Nanobody mutations against a Theileria orientalis proteasome regulatory protein

Target sequence: MAEILELDKKRKNIELEMEALIDYLHSDECKNVGLKGALVDNEEFPRDDIDIYAVRKARGRVTCLKNDYDKLTEEIERKLHELHSEYRKNNAV

Starting nanobody sequence: QVQLQESGGGLEQAGDSLRLSCAASGLTLSGYVMGWFRQAPGKEREFVAYIRTRNGITYYTNSVKGRFTISRDNAKNTVYLQMNSLKPEDTAVYYCARASLVVNLDGESGETYWGQGTQVTVSS

The site on the proteasome regulatory protein combines helical residues (E15, L16, M18, E19, I22, D23, H26, V62, K66 and Y69) with loop residues (K31, N32, L35 and K36). Both chains are numbered sequentially, without an antibody numbering scheme. Every structure and binding outcome described here is computed rather than measured.

At the start, the nanobody's CDR2 faces the target's E19, D23 and H26, while framework residues Y60 and N62 hydrogen-bond to the target's N32. CDR3 reaches across the nonpolar M18, I22, L35 and V62 and their neighbours. Each candidate is compared with the parent sequence, the best design so far, and its mutations are kept only if it improves on that parent. Mutations always refer to the nanobody.

1. What does Y50->P/R52->G/R54->T, all in CDR2, do to the starting design? Predicted affinity decreases sharply, and no reliable complex emerges. In the parent, Y50 rests against the target's H26, while R52 and R54 form salt bridges to its D23 and E19, respectively. The candidate removes both positive charges facing this acidic patch, and proline and glycine may also disturb the backbone.

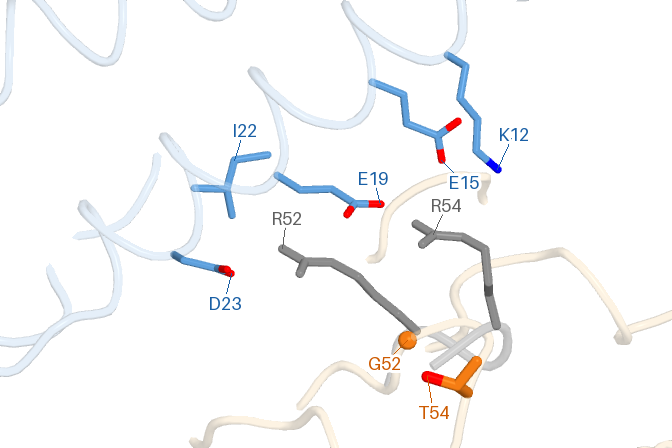
R54->T/R52->G overlaid on the parent's pose near target E19 and D23, with old side chains gray, new ones orange and target residues blue. Throughout, dashed lines are the polar contacts of just the one model drawn; the discussion ignores those that don't recur across predictions.

2. How does R54->T in CDR2 fare alongside CDR3's N104->R/E108->D? The predicted effect is strongly negative, with the binding mode left uncertain. R54 again gives up its salt bridge to the target's E19. N104 only grazes the target's K66, but an arginine there could be repelled by that lysine. E108 has no steady partner to lose.

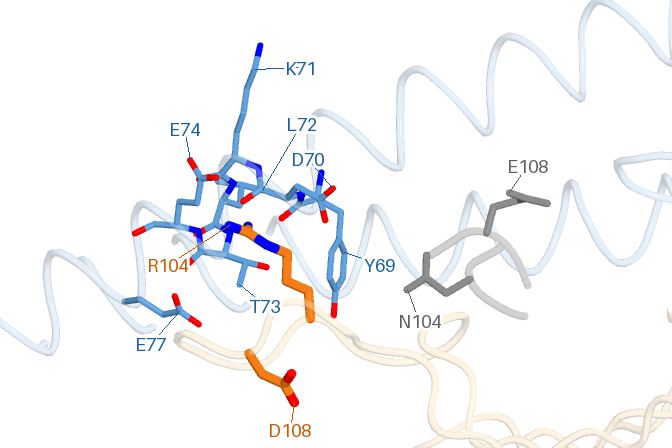
N104->R/E108->D overlaid on the parent's pose, with target residues including Y69, D70 and T73.

3. What follows from S100->N/L101->I/E108->Q in CDR3? This combination is expected to reduce affinity greatly, and it finds no dependable placement. S100 and E108 have little contact with the target, whereas L101 nestles among its E15, M18, K66 and Y69. Isoleucine branches closer to the backbone and may fit less well, though that alone need not explain so large a loss.

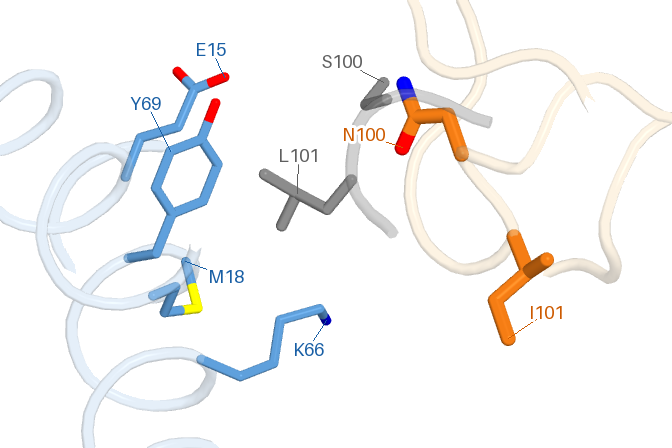
L101->I/S100->N overlaid on the parent's pose beside target E15, M18, K66 and Y69.

4. What happens with Y59->L in CDR2 and D106->L/G107->Q in CDR3? Predicted affinity increases greatly, and this candidate becomes the parent sequence. D106 lay against the target's K36; L106 contacts the target's I22 and L35 and makes a backbone hydrogen bond to K36. Q107 brushes L35 and K36. L59 keeps the tyrosine's contact with the target's H26 but loses its hydrogen bond and packing with D23, and the nanobody's V103 loses touch with L35. Covering nonpolar surface with L106 plausibly outweighs these losses, although no candidate tests that mutation alone.

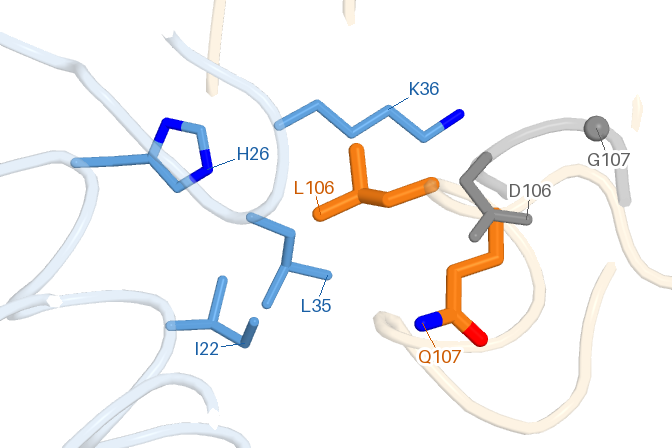
D106->L/G107->Q with target I22, H26, L35 and K36.

5. How does the new parent respond to L101->M/V103->Q/N104->E in CDR3? The change is predicted to be highly deleterious, leaving no trustworthy pose. V103 now lies against the target's I22 and V62, a greasy setting that probably suits glutamine poorly. Methionine replaces the compact L101 with a more flexible chain, and any attraction between E104 and the target's K66 evidently fails to compensate.

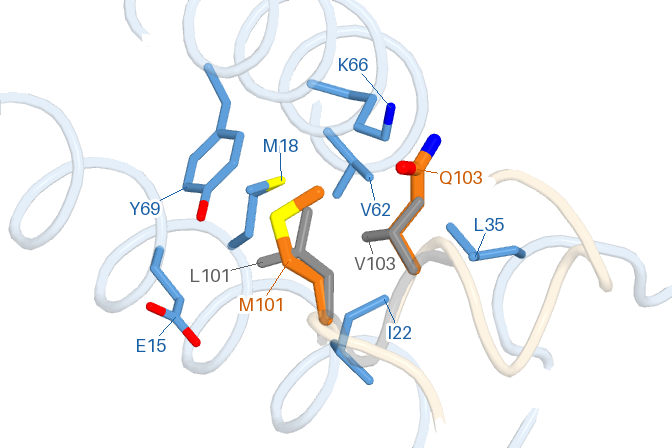
L101->M/V103->Q among target M18, I22, V62, K66 and Y69.

6. What is the effect of R54->Y/L59->D in CDR2 with L101->F in CDR3? A large drop in affinity is predicted, and the complex is poorly defined. Tyrosine cannot reproduce R54's salt bridge to the target's E19. Aspartate replaces L59's contact with H26 by a negative charge near the target's D23, and phenylalanine may be too bulky for the space L101 fills.

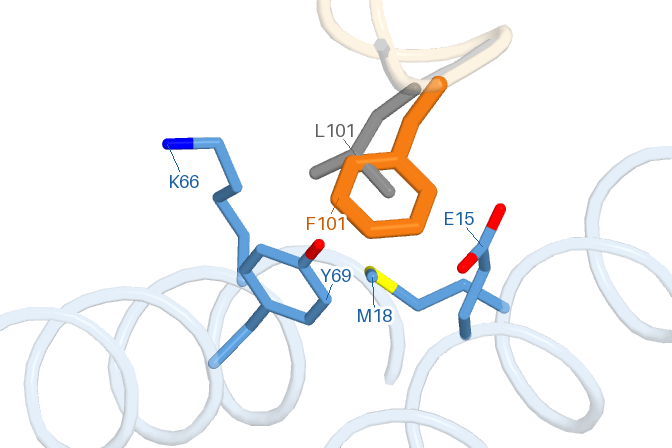
L101->F overlaid on the parent's pose near target E15, M18, K66 and Y69.

7. And if the same positions become R54->L/L59->S/L101->F? Predicted affinity again falls steeply, without a credible binding mode. Serine adds no negative charge at 59, so repulsion there cannot account for both results. The two candidates share the loss of R54's charge and the ring at 101, either of which could be costly.

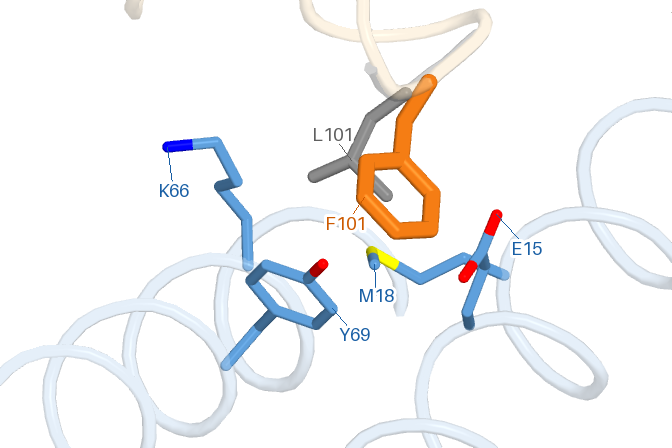
L101->F from this candidate, superposed on the parent's pose among target E15, M18, K66 and Y69.

8. What comes of R52->N/R54->F/L59->F, confined to CDR2? These mutations are expected to reduce affinity severely, and the model cannot place the nanobody with confidence. In this parent, R52 pairs with both E19 and D23 on the target, and R54 with E19. Phenylalanine at 59 resembles the original tyrosine, so neutralizing the arginines seems the likelier cause.

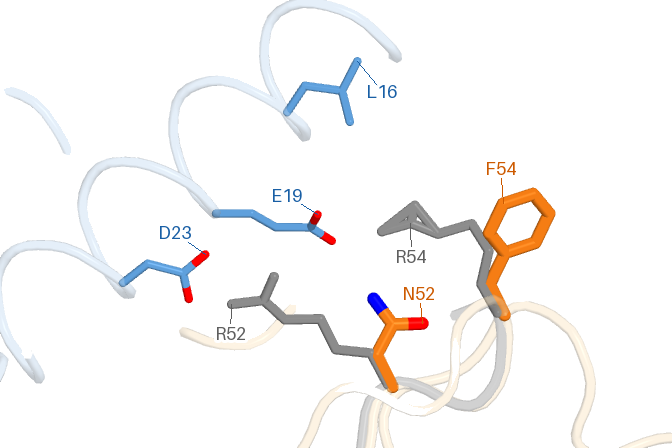
R54->F/R52->N overlaid on the parent's pose beside target L16, E19 and D23.

9. How does Y32->N/T53->V/S100->D, one mutation in each CDR, compare with the parent? It is predicted to be beneficial, and it becomes the new parent sequence. The nanobody's residues 32 and 53 have no lasting target contact before or after, and D100, like the serine, only skims the target's E15. Elsewhere, the nanobody's E108 gains a salt bridge to the target's K36. The mutated residues' own contacts do not explain the gain, which may reflect a shift in loop shape.

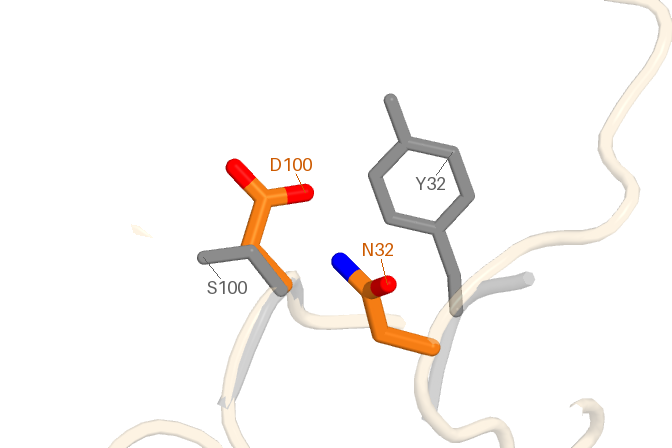
Y32->N/S100->D, with no target residue close enough to be drawn.

10. What does L101->I/L106->I/E108->S do within CDR3? Predicted affinity decreases, though the complex still forms in the model. I101 keeps the target's E15, K66 and Y69 but loses M18. I106 keeps I22 and the backbone hydrogen bond to K36 but loses L35, and S108 gives up the salt bridge to K36. The nanobody's V103 gains contact with I22 and its N104 a hydrogen bond to K66, without making up the difference. Leucine's more distant branch appears to reach surface that isoleucine misses.

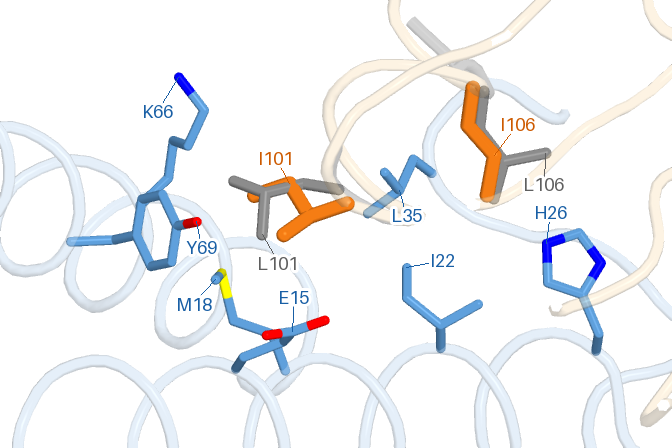
L101->I/L106->I with target residues including M18, I22, L35 and Y69.

11. What about V102->P/V103->D/E108->R, also in CDR3? The predicted effect is very negative, and no convincing pose results. In the parent, V102 sits against the target's I22 and V103 against its K66. Proline may distort the loop, and aspartate, although it could pair with that lysine, brings charge close to nonpolar surface. Arginine at 108 would face the target's K36 with a like charge.

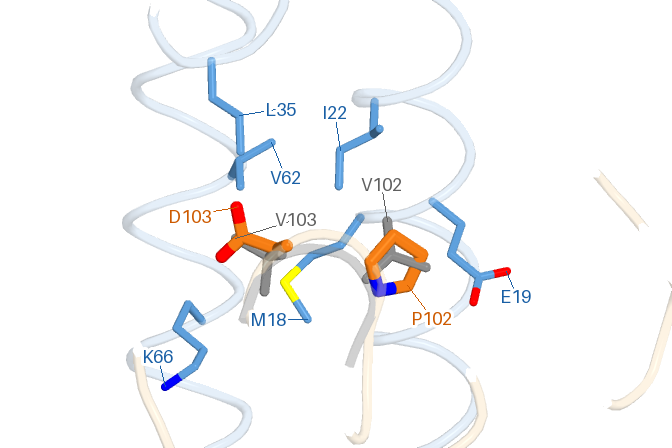
V103->D/V102->P overlaid on the parent's pose near target M18, I22, V62 and K66.

12. How does R54->G in CDR2 combine with D100->T/V102->E in CDR3? The candidate is predicted to be strongly deleterious. R54, which in this parent bridges the target's E15 and E19, gives way to a glycine with no stable contact. E102 trades the valine's contact with I22 for an unfavorable approach to E19, while T100 just brushes the target's Y69. The acidic patch thus loses a positive partner and gains a negative neighbour.

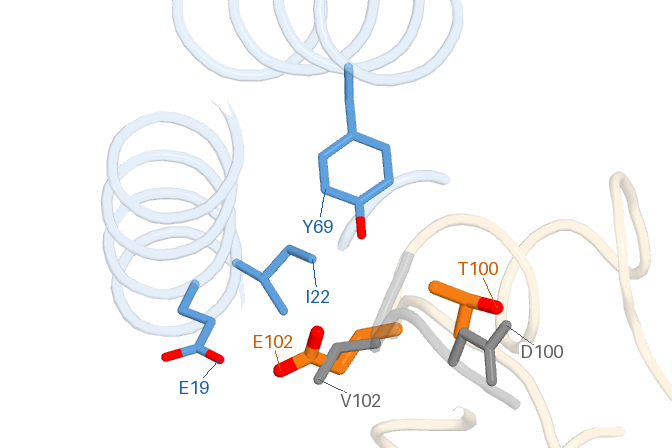
V102->E/D100->T beside target E19, I22 and Y69.

13. What results from Y50->L/R54->Q/L59->R in CDR2? Predicted affinity decreases markedly, with the nanobody's position unresolved. Y50 only grazes the target's I22 and D23, so it has little direct contact to lose. Glutamine at 54 can donate hydrogen bonds but lacks the charge to pair with E15 and E19. An arginine at 59, where leucine met the target's H26, does not rescue the design.

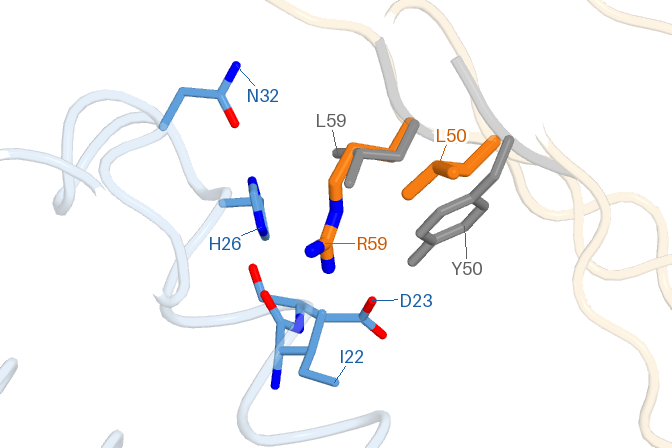
L59->R/Y50->L overlaid on the parent's pose near target I22, D23, H26 and N32.

14. What happens when CDR3 takes V103->W/L106->F/E111->M? This is expected to reduce affinity substantially, and the docking becomes unreliable. E111 makes only glancing contact with the target's K66, but V103 lies against that lysine and L106 against I22 and L35. The aromatic rings may crowd these spots, which suggests that shape matters as well as hydrophobicity.

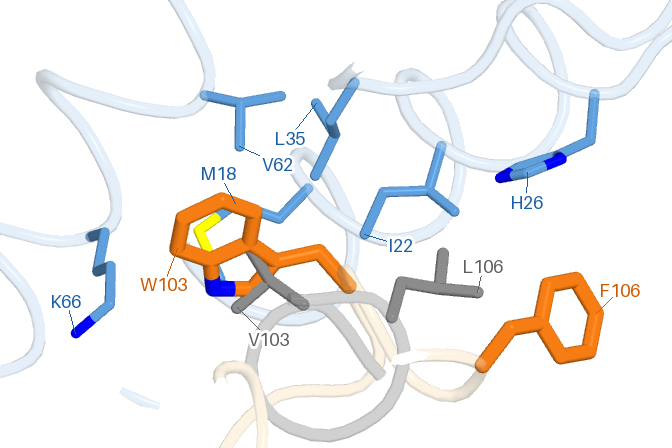
V103->W/L106->F among target I22, L35, V62 and K66.

15. How does D100->E/V102->I/L106->K in CDR3 turn out? Its predicted effect is heavily negative, with no well-supported complex. The first two mutations are chemically conservative, although they add bulk near the target's E15 and I22. Lysine at 106 is the stronger suspect, since it puts a positive charge by the nonpolar I22 and L35 and near the target's own K36.

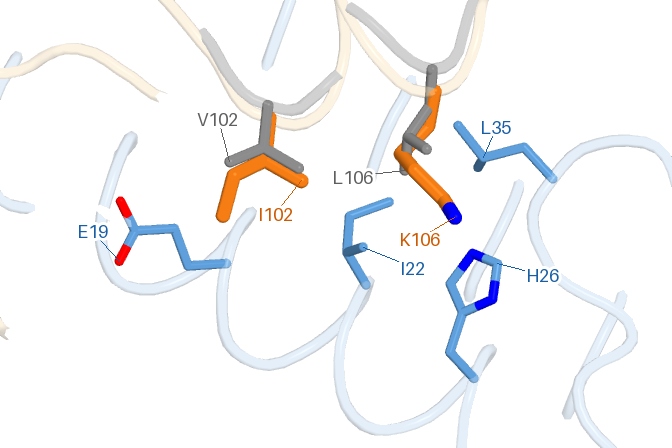
L106->K/V102->I near target E19, I22, H26 and L35.

16. What is the outcome of R52->F/R54->D in CDR2 with E108->Y in CDR3? Predicted affinity decreases drastically, and no pose can be trusted. All three parent residues form salt bridges: R52 to the target's E19 and D23, R54 to E15 and E19, and E108 to K36. None of the replacements can keep them, and D54 would probably be repelled by the glutamates.

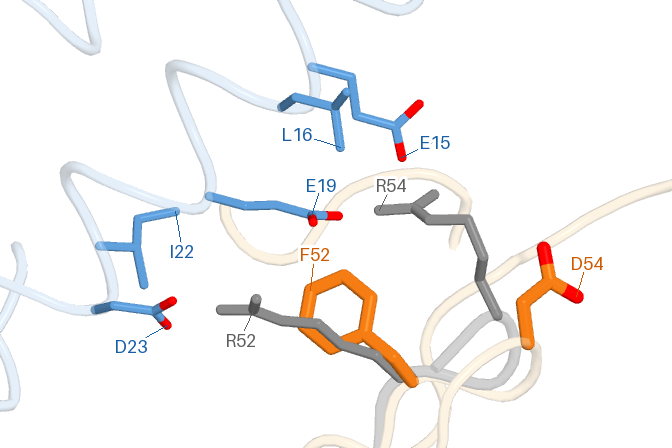
R52->F/R54->D overlaid on the parent's pose beside target E15, E19 and D23.

17. Where does R52->K/R54->H/L59->E in CDR2 lead? It is predicted to be very deleterious, leaving the interface uncertain. Lysine retains a positive charge but lacks arginine's broad guanidinium group for spanning the target's E19 and D23. Histidine is shorter and mostly neutral, and E59 adds negative charge near D23. With these changes combined, whether lysine alone would serve at 52 remains open.

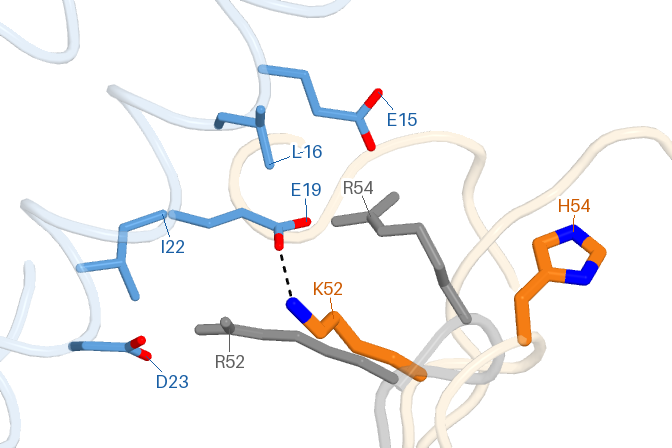
R52->K/R54->H with target E15, E19 and D23.

18. What do Y50->F/R54->Y in CDR2 and V102->A in CDR3 produce? Together they are expected to reduce affinity greatly. F50 has no persistent target contact, Y54 merely grazes E15 where arginine made salt bridges, and A102 hardly reaches I22. The nanobody's L106 also loses its backbone hydrogen bond to the target's K36, suggesting that the loosening spreads beyond the mutated positions.

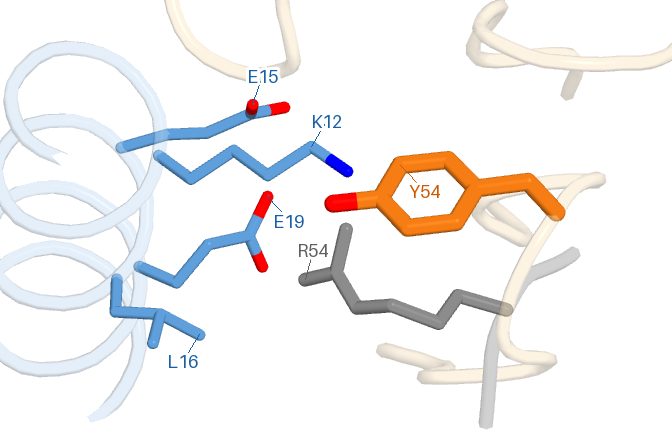
R54->Y near target K12, E15, L16 and E19.

The best design overall is candidate 9, which carries Y32->N/T53->V/Y59->L/S100->D/D106->L/G107->Q. Its predicted affinity is far above that of the starting nanobody, and its interface is modelled with confidence.

Final nanobody sequence: QVQLQESGGGLEQAGDSLRLSCAASGLTLSGNVMGWFRQAPGKEREFVAYIRVRNGITLYTNSVKGRFTISRDNAKNTVYLQMNSLKPEDTAVYYCARADLVVNLLQESGETYWGQGTQVTVSS

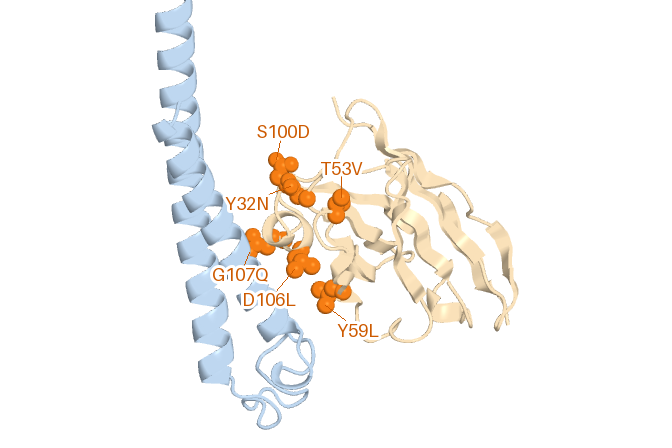
The whole final complex, with the target pale blue, the nanobody pale orange and side chains that differ from the start as orange spheres.

For this target, the predictions favor arginines at nanobody positions 52 and 54, facing the acidic E15, E19 and D23. Every candidate that replaces either is predicted to bind far worse, though always with other mutations present.

They also favor modestly sized aliphatic side chains over the target's nonpolar surface: L101 among E15, M18, K66 and Y69, V102 on I22, V103 against K66, and L106 across I22 and L35. Around the edge, the nanobody's L59 meets H26, Q107 rests on L35 and E108 pairs with K36. Framework residues Y60 and N62, never varied, hydrogen-bond to the target's N32.

The predictions argue against neutral or acidic replacements for the arginines, charged or aromatic side chains at 102, 103 or 106 of the kinds tried, and reshaping either CDR3 leucine, even to isoleucine. Because mutations always come in groups, these preferences are inferences from recurring patterns.